The target was the ribosome maturation factor RimM, with this sequence: MENLINIGTIIGTHHLLGSVKMNSIFAETELIIGERVLLEKEDKRKLLTIKNIKRLNDKKLIVDFEEIGNIDQAKELNGFQMKIRRDLLPEKNEDEFYIKDLLGVEVFSDNEKIGEITDVMETAAHDILIIEDIVSKKEIMVPLVDEFVKKIDFKNNRIEVELIEGMRE

The starting binder was a nanobody: QVQLVESGGGLVQAGGSLRLSCAASRSTSILDLMGWYRQAPGKQRELVADIYDDGLINYADSVKGRFTIARDNAKNTAYLQMNSLKPEDTAVYYCNALPNPVGDTSLWGQGTQVTVSS

The two are predicted to dock like this:
Amino acid sequence: MENLINIGTIIGTHHLLGSVKMNSIFAETELIIGERVLLEKEDKRKLLTIKNIKRLNDKKLIVDFEEIGNIDQAKELNGFQMKIRRDLLPEKNEDEFYIKDLLGVEVFSDNEKIGEITDVMETAAHDILIIEDIVSKKEIMVPLVDEFVKKIDFKNNRIEVELIEGMRE
Amino acid sequence: QVQLVESGGGLVQAGGSLRLSCAASRSTSILDLMGWYRQAPGKQRELVADIYDDGLINYADSVKGRFTIARDNAKNTAYLQMNSLKPEDTAVYYCNALPNPVGDTSLWGQGTQVTVSS
């Protein structure tokens, strides 16, 4: 069993304080903040601690390391591949990972933003999305089923739903 | 400065076994990651196995099930048990370690020759 996962390659610096830009489609970035990651390029290796990660777009991340504080240090990391320990991730449960990725996602109905997902309530029959209504600030409960959830677009941080009368107060 | 002292190489018949050792001299702290790379003539250096300070282990696919890596953190020493050796395992084996504190450039041993005759 492979115990390291390659999550991308550092392609340059970002700003003057030591951030790096990284090619990566890795989604579970919140799970590795504060953790040690292995950087490798040929036979060079470094073990660095993730301070923060921001997603720039669907293919790029901005990464800060605790040990890297300026652009000269960050330039030395160009071309390194980033590998993380598999045991930093829970065993993949498609529903569980998918559900956790939904938190904070913007919800749209008829192409208008109605709120953001604040929680997901698991039930025996199906999961229920808990959405904070942008106008009323009350909770909207939408079952996570095809009848109501029409599209999940993580690339655009967007879920499209069809509401029926009475779901939104 | 921390130095890596390697031992245990040599000549062995195919199917035989060898045990490599790598001890970190002059270190007062546990090394974060220890392991071995190998380089055969005309080939690129490749990872064989490494082991984190908390015991997480990685093996190259070519050695899984035949090689076992272990470490003794009290002695800052790693061991590579190589069983069922094949002629293609012939290489110079280099100990590698990532020192504590985090962020330092990795350390390399001088290498030890392992030769597996058919």
């Amino acid at each position: 069993m492979e115990n390291l996962i390659n999550i991308g390659t550092i392609i340059g610096t970002h700003h003057l304080l030591g951030s790096v830009k990284m090619n990566s489609i890795f989604a579970e970035t919140e799970l590795i903040i504060g953790e040690r990651v292995l950087l490798e390029k040929e036979d060079k290796r470094k073990l660095l601690t993730i301070k923060n990660i921001k997603r720039l777009n669907d293919k790029k991340l901005i990464v800060d390391f605790e040990e890297i504080g300026n652009i000269d240090q960050a330039k030395e990391l160009n071309g390194f591949q980033m590998k993380i320990r598999r045991d930093l991730l829970p065993e993949k449960n498609e529903d569980e990972f998918y559900i956790k990725d939904l938190l904070g996602v913007e919800v749209f109905s008829d192409n208008e933003k109605i709120g953001e997902i604040t929680d997901v309530m698991e039930t025996a029959a199906h999961d229920i999305l808990i959405i904070e209504d942008i106008v009323s600030k009350k909770e909207i409960m939408v079952p996570l089923v095809d009848e109501f959830v029409k599209k999940i677009d993580f690339k655009n941080n967007r879920i499209e739903v069809e509401l029926i009368e009475g779901m939104r107060e | 400065q921390v130095q890596l002292v390697e031992s245990g190489g040599g000549l062995v018949q195919a199917g035989g076994s060898l045990r490599l050792s790598c001890a970190a001299s002059r270190s007062t702290s546990i090394l974060d990651l220890m392991g071995w790379y190998r380089q055969a003539p005309g080939k690129q250096r490749e990872l064989v196995a490494d082991i984190y300070d908390d015991g997480l282990i990685n093996y190259a696919d070519s050695v899984k099930g035949r090689f076992t890596i272990a470490r003794d953190n009290a002695k800052n020493t790693a061991y590579l048990q190589m069983n069922s050796l094949k002629p293609e395992d012939t290489a110079v084996y280099y100990c590698n370690a990532l020192p504590n504190p985090v962020g330092d450039t990795s350390l390399w041993g001088q290498g030890t020759q392992v030769t597996v005759s058919s």

The site lay across RimM strands bearing Arg36, Arg45, Leu47 and Arg85, and extended to the target's amino terminus. The nanobody met it with all three complementarity-determining regions (CDRs) and part of its framework. Residues are numbered sequentially along each chain, not by an antibody scheme. All structures were computed, so every effect on binding is a prediction rather than a measurement.

## Design 1

Tyr52Pro replaced a CDR2 ring resting on target Arg85, and Leu98Tyr enlarged a CDR3 residue against target Arg45. With both introduced, predicted affinity fell sharply. No reliable pose emerged. Proline may have distorted CDR2, or tyrosine crowded the interface.

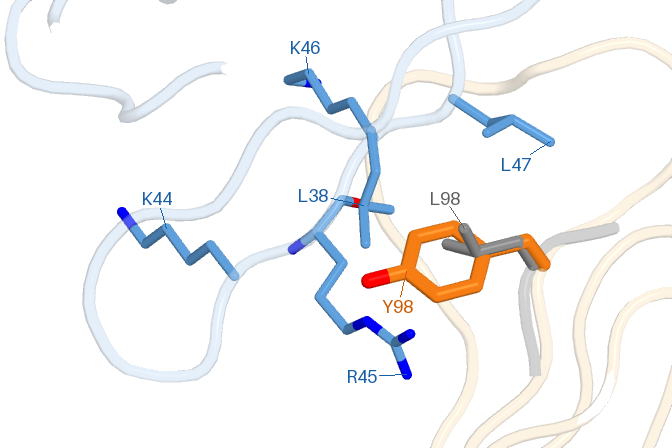
Leu98Tyr overlaid on the parent's pose near target Arg45 and Leu47, with the old side chain gray, the new orange and target residues blue. Here and below, any dashes link polar atoms that lie close in one sampled model; the discussion ignores those that don't recur across predictions.

## Design 2

Asn96Ser and Leu98His altered two CDR3 contacts with target Arg45, a hydrogen bond and a packing contact respectively. The variant's predicted affinity was lower than the parent's. Its placement was uncertain, but either swap could have loosened the hold on that arginine.

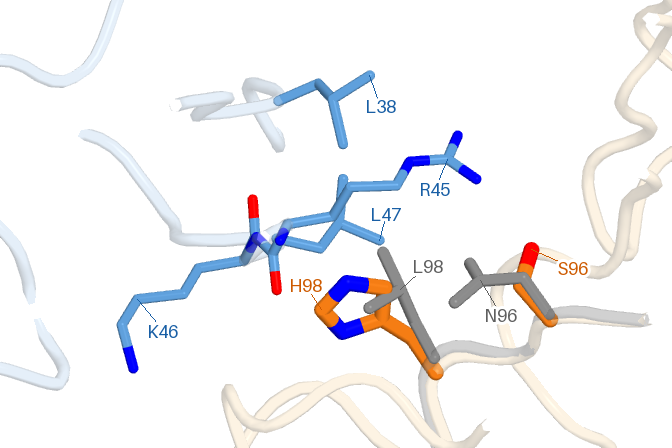
Asn96Ser and Leu98His overlaid on the parent's pose near target Arg45.

## Design 3

Tyr52Trp enlarged the CDR2 ring lying against target Arg85. Relative to the parent, it greatly strengthened the modelled association, and this design became the parent. Tryptophan touched target Arg36, Leu47 and Arg85, while binder Lys64 gained a salt bridge to target Glu2. The broad indole probably suited a patch combining a hydrophobic leucine with arginines, which stack well on aromatic rings.

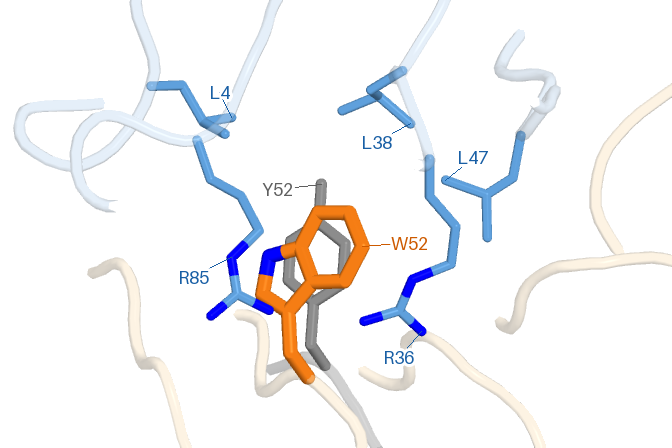
Tyr52Trp among target Arg36, Leu47 and Arg85.

## Design 4

Trp52Tyr shrank the ring on that patch, while Thr105Ser trimmed a CDR3 residue grazing target Lys44, Arg45 and Lys46. The pair impaired predicted binding. Tyrosine kept target Leu47 and Arg85 but missed Arg36, serine remained peripheral, and binder Leu33 lost target Leu38. Reduced ring coverage was a plausible cause, though not an isolated one.

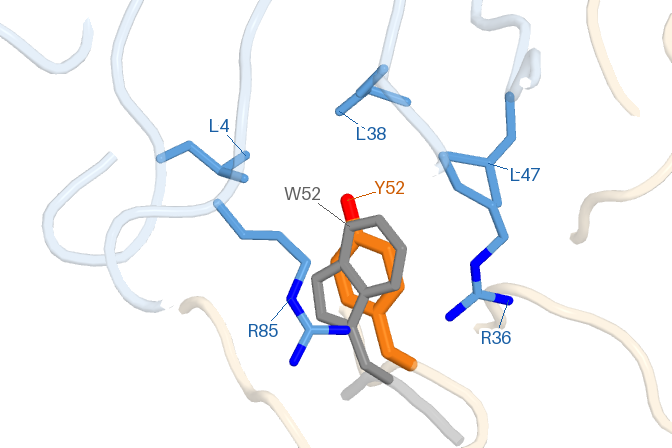
Trp52Tyr beside target Arg36, Leu47 and Arg85.

## Design 5

Thr105Val exchanged a hydroxyl for a methyl where CDR3 skimmed target Lys44 through Lys46. This was a loss for predicted binding. Valine made no lasting contact, and binder Leu98 lost its packing against target Lys46. This charged edge may have preferred a polar neighbor.

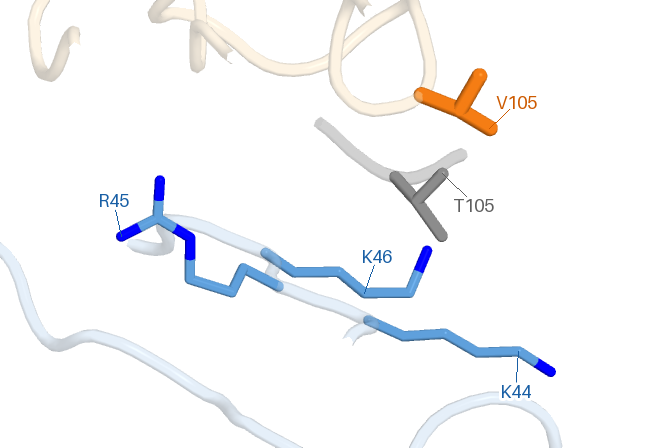
Thr105Val near target Lys44, Arg45 and Lys46.

## Design 6

Asp54Trp removed a CDR2 carboxylate that paired with target Arg85 but sat near the like charge of target Asp87. With it, the binder was predicted to rank far below the parent. No dependable pose was found. Losing the salt bridge and adding bulk probably outweighed any relief of repulsion.

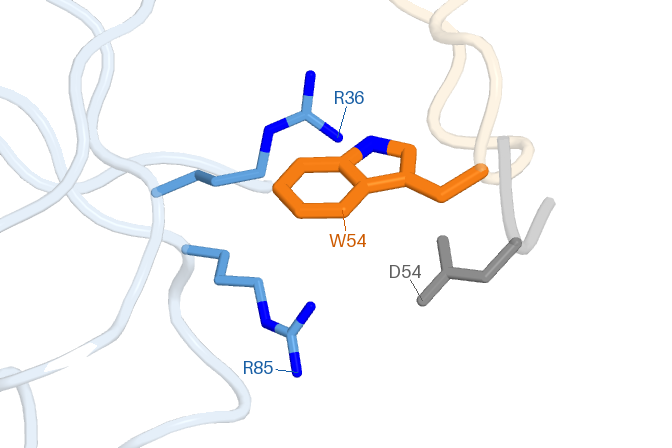
Asp54Trp near target Arg36 and Arg85.

## Design 7

Trp52Tyr again shrank the ring on target Arg36, Leu47 and Arg85. Asn58Leu replaced a CDR2 amide that touched target Met1 and Leu4 and hydrogen-bonded to the backbone of target Asn3. With both introduced, computed affinity fell steeply. Tyrosine missed Arg36, and leucine lay against Asn3 and Leu4 without the hydrogen bond. The two losses may have compounded.

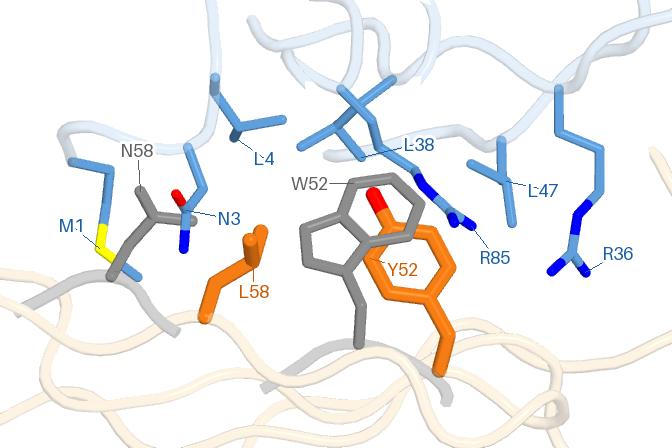
Trp52Tyr and Asn58Leu with target Asn3, Leu4, Arg36 and Arg85.

## Design 8

Asp50Glu and Asp54Ser changed CDR2 acids paired with target Arg45 and Arg85, respectively. Predicted affinity was lower than the parent's. Glu50 kept its salt bridge, whereas Ser54 instead hydrogen-bonded to target Asp87. Binder Trp52 traded target Arg36 for Leu4, binder Leu33 lost target Leu38, and binder Arg45 lost its bridge to target Asp43. Such scattered changes suggested that the interface had shifted.

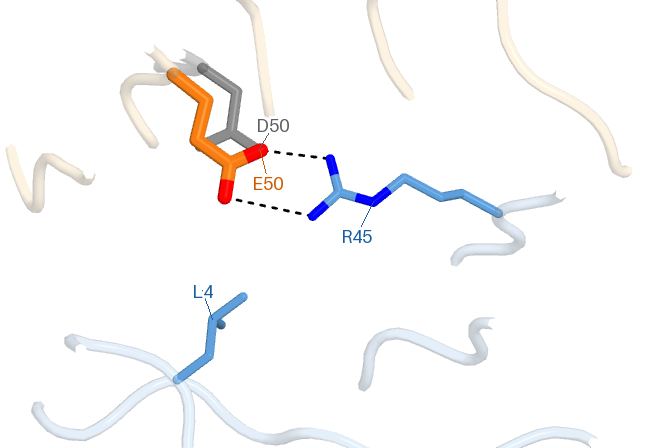
Asp50Glu beside target Leu4 and Arg45.

## Design 9

Leu56Thr shortened a CDR2 residue resting on target Asn3 and Arg85, and Ser106Ile enlarged a CDR3 residue brushing target Arg45. Relative to the parent, they greatly weakened the predicted association. The binder could not be placed reliably, so lost leucine packing was only one possible explanation.

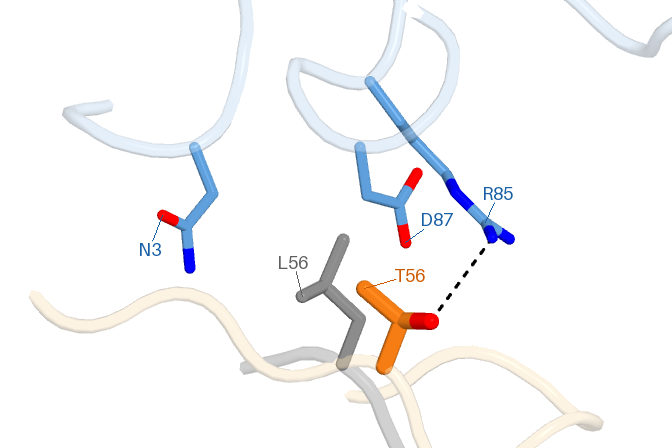
Leu56Thr near target Asn3, Arg85 and Asp87.

## Design 10

Leu33Thr altered a CDR1 contact with target Leu38 and Arg45, while Asp54Ser removed the charge facing target Arg85. Together they severely impaired predicted binding. No trustworthy pose resulted. Giving up hydrophobic packing and a salt bridge at once may have cost too much.

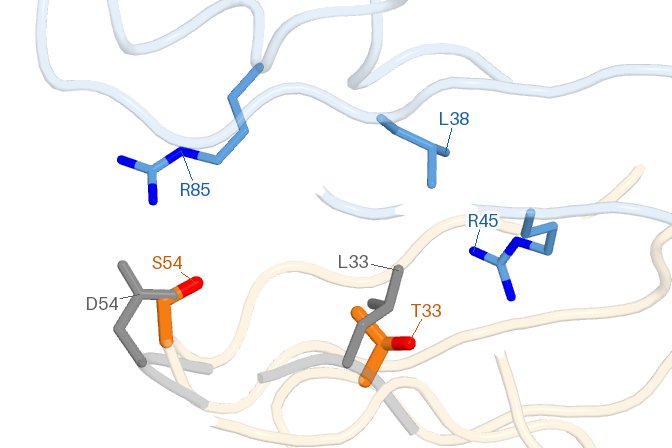
Leu33Thr and Asp54Ser with target Leu38, Arg45 and Arg85.

## Design 11

In CDR2, Asp53Val removed the acid paired with target Arg36, and Leu56Ile reshaped the residue on target Asn3 and Arg85. The result was a loss for modelled binding. Isoleucine retained both contacts, but valine found no steady partner and binder Trp52 lost Arg36. A new bridge from binder Asp104 to target Lys46 apparently did not compensate.

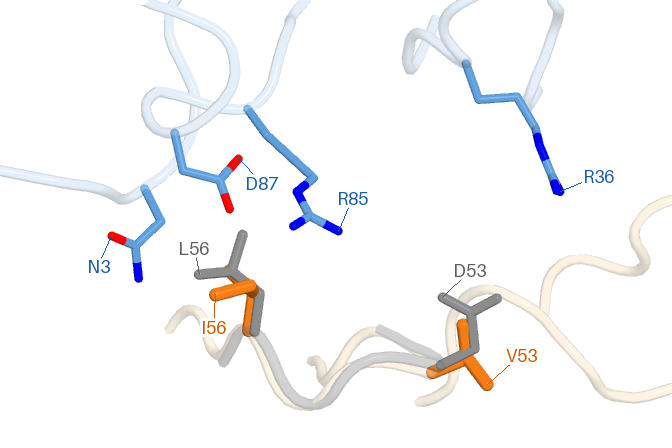
Asp53Val and Leu56Ile with target Asn3, Arg36 and Arg85.

## Design 12

Ile57Thr changed a CDR2 residue whose backbone hydrogen-bonded to target Asn3, and Pro101Gly changed a CDR3 residue without stable contacts. With these swaps, the binder was predicted to rank above the parent, and both were carried forward. Thr57 preserved the backbone bond, and Gly101 only grazed target Glu67. These contacts did not explain the gain, although glycine may have let the loop settle differently.

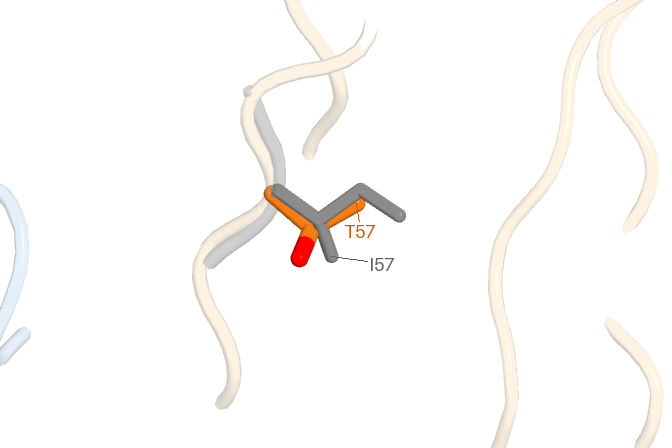
Ile57Thr, with no target residue close enough to be drawn.

## Design 13

Asn100Leu replaced a CDR3 residue lacking a steady partner, and Ser106Gln lengthened one brushing target Arg45. With both introduced, predicted affinity rose, and this design became the parent. Leu100 settled against target Arg36, Leu47 and Leu48, and binder Val102 gained target Ile68. Gln106 only skimmed target Asp43 through Arg45. The new hydrophobic packing offered a likely reason, though this pair alone could not assign credit.

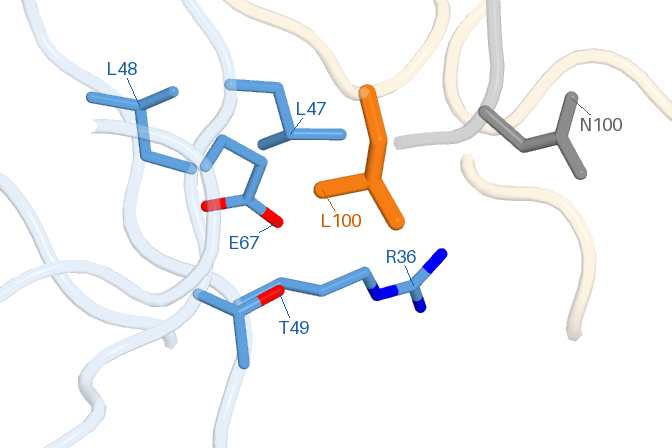
Asn100Leu near target Arg36, Leu47 and Leu48, with the old binder overlaid on the new pose.

## Design 14

Asp53Glu lengthened the acid paired with target Arg36, and Leu100Ile reshaped the residue on target Arg36, Leu47 and Leu48. Predicted affinity was similar, and the parent was retained. Glutamate kept the salt bridge, while isoleucine kept the packing and added target Glu67. Chemical character seemed to matter more here than exact shape.

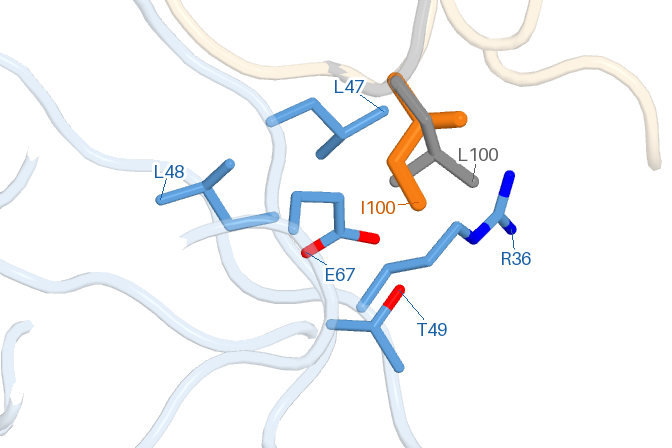
Leu100Ile among target Arg36, Leu47, Leu48 and Glu67.

## Design 15

Leu100Ala cut back the side chain covering target Arg36, Leu47 and Leu48. Relative to the parent, it weakened the predicted association. Alanine held no lasting contact. Binder Asn58, Lys64 and Leu98 lost target Met1, Glu2 and Lys46 respectively, despite new packing elsewhere on target Leu38, Asp43 and Lys44. This single swap supported a role for hydrophobic bulk at position 100.

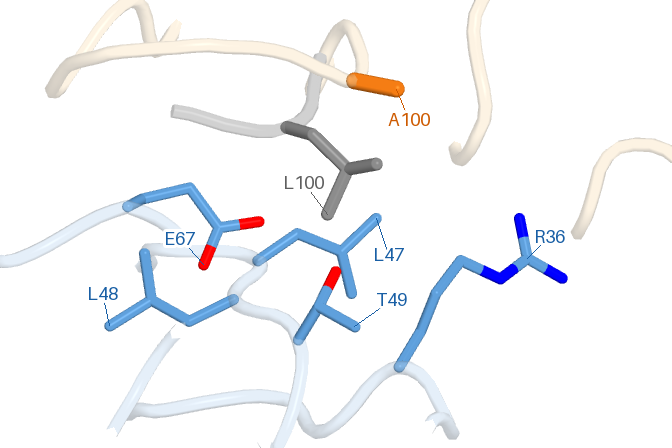
Leu100Ala near target Arg36, Leu47 and Leu48.

## Design 16

Thr57Asn changed the CDR2 residue whose backbone bonded to target Asn3. It scarcely moved predicted binding, and threonine was kept. The bond persisted, and binder Asn58 gained packing against Asn3. A main-chain contact probably explained the tolerance, since it survived with isoleucine, threonine and asparagine alike.

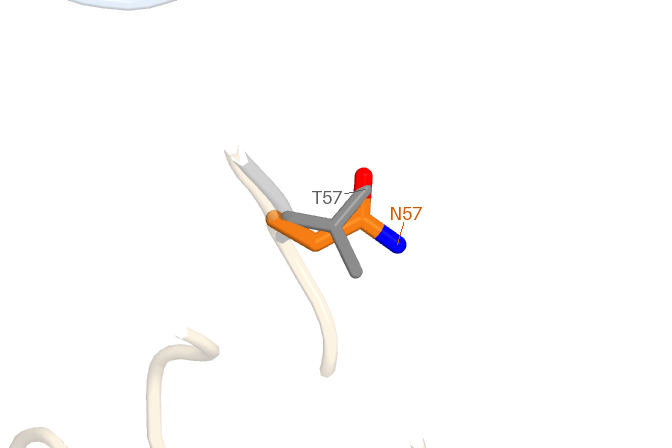
Thr57Asn, with no target residue near enough to appear.

## Design 17

Trp52Tyr reduced the ring spanning target Arg36, Leu47 and Arg85, and Gln106Ser shortened a residue skimming target Asp43 through Arg45. The pair was a loss for predicted binding. Tyrosine touched only Arg85, and serine merely brushed Arg45. Lost ring coverage was the likelier cause, given the isolated swap in Design 3.

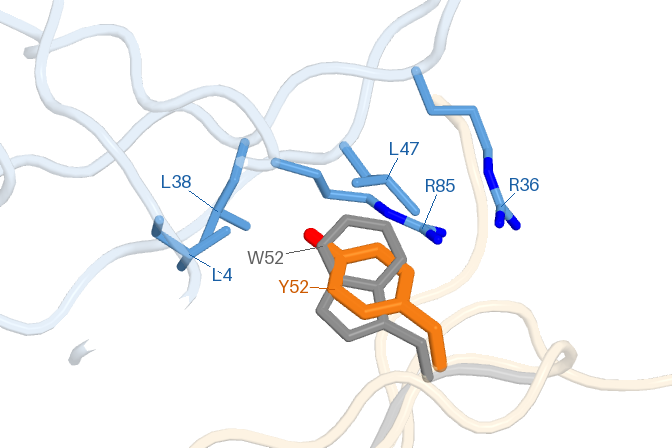
Trp52Tyr with target Arg36, Leu47 and Arg85.

## What the target favored

The best binder was Design 13: QVQLVESGGGLVQAGGSLRLSCAASRSTSILDLMGWYRQAPGKQRELVADIWDDGLTNYADSVKGRFTIARDNAKNTAYLQMNSLKPEDTAVYYCNALPLGVGDTQLWGQGTQVTVSS

It carried Tyr52Trp, Ile57Thr, Asn100Leu, Pro101Gly and Ser106Gln. It was predicted to bind far better than the start, with a confidently modelled interface.

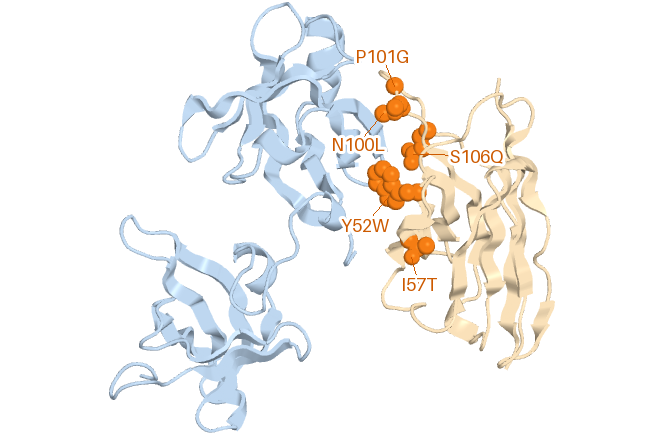
The final complex, with the target pale blue, the binder pale orange and side chains differing from the start as orange spheres.

The predictions favored surrounding three target arginines with acids and packing groups. Binder Asp32 and Asp53 paired with target Arg36, and binder Asp54 and Leu56 met target Arg85. Binder Asp50 paired with target Arg45, supported by binder Tyr37, Asn96 and Leu98. The best-supported preferences were tryptophan at binder position 52 and a large aliphatic residue, leucine or isoleucine, at 100, both covering target Arg36 and Leu47.

Hydrogen bonds completed the modelled interface. Binder Asn58 bonded to the backbone of target Asn3, and the backbones of binder Thr57, Gly101 and Gly103 engaged target Asn3, Leu47 and Lys46 respectively.

In the binder, the predictions tolerated glutamate at 53 and asparagine at 57. They disfavored a smaller ring at 52, alanine at 100, valine at 105 and every design lacking the acid at 53 or 54. Swaps at 33, 50, 56, 58, 96 and 98 also fared poorly, but only in pairs, so the case for preserving each was less certain.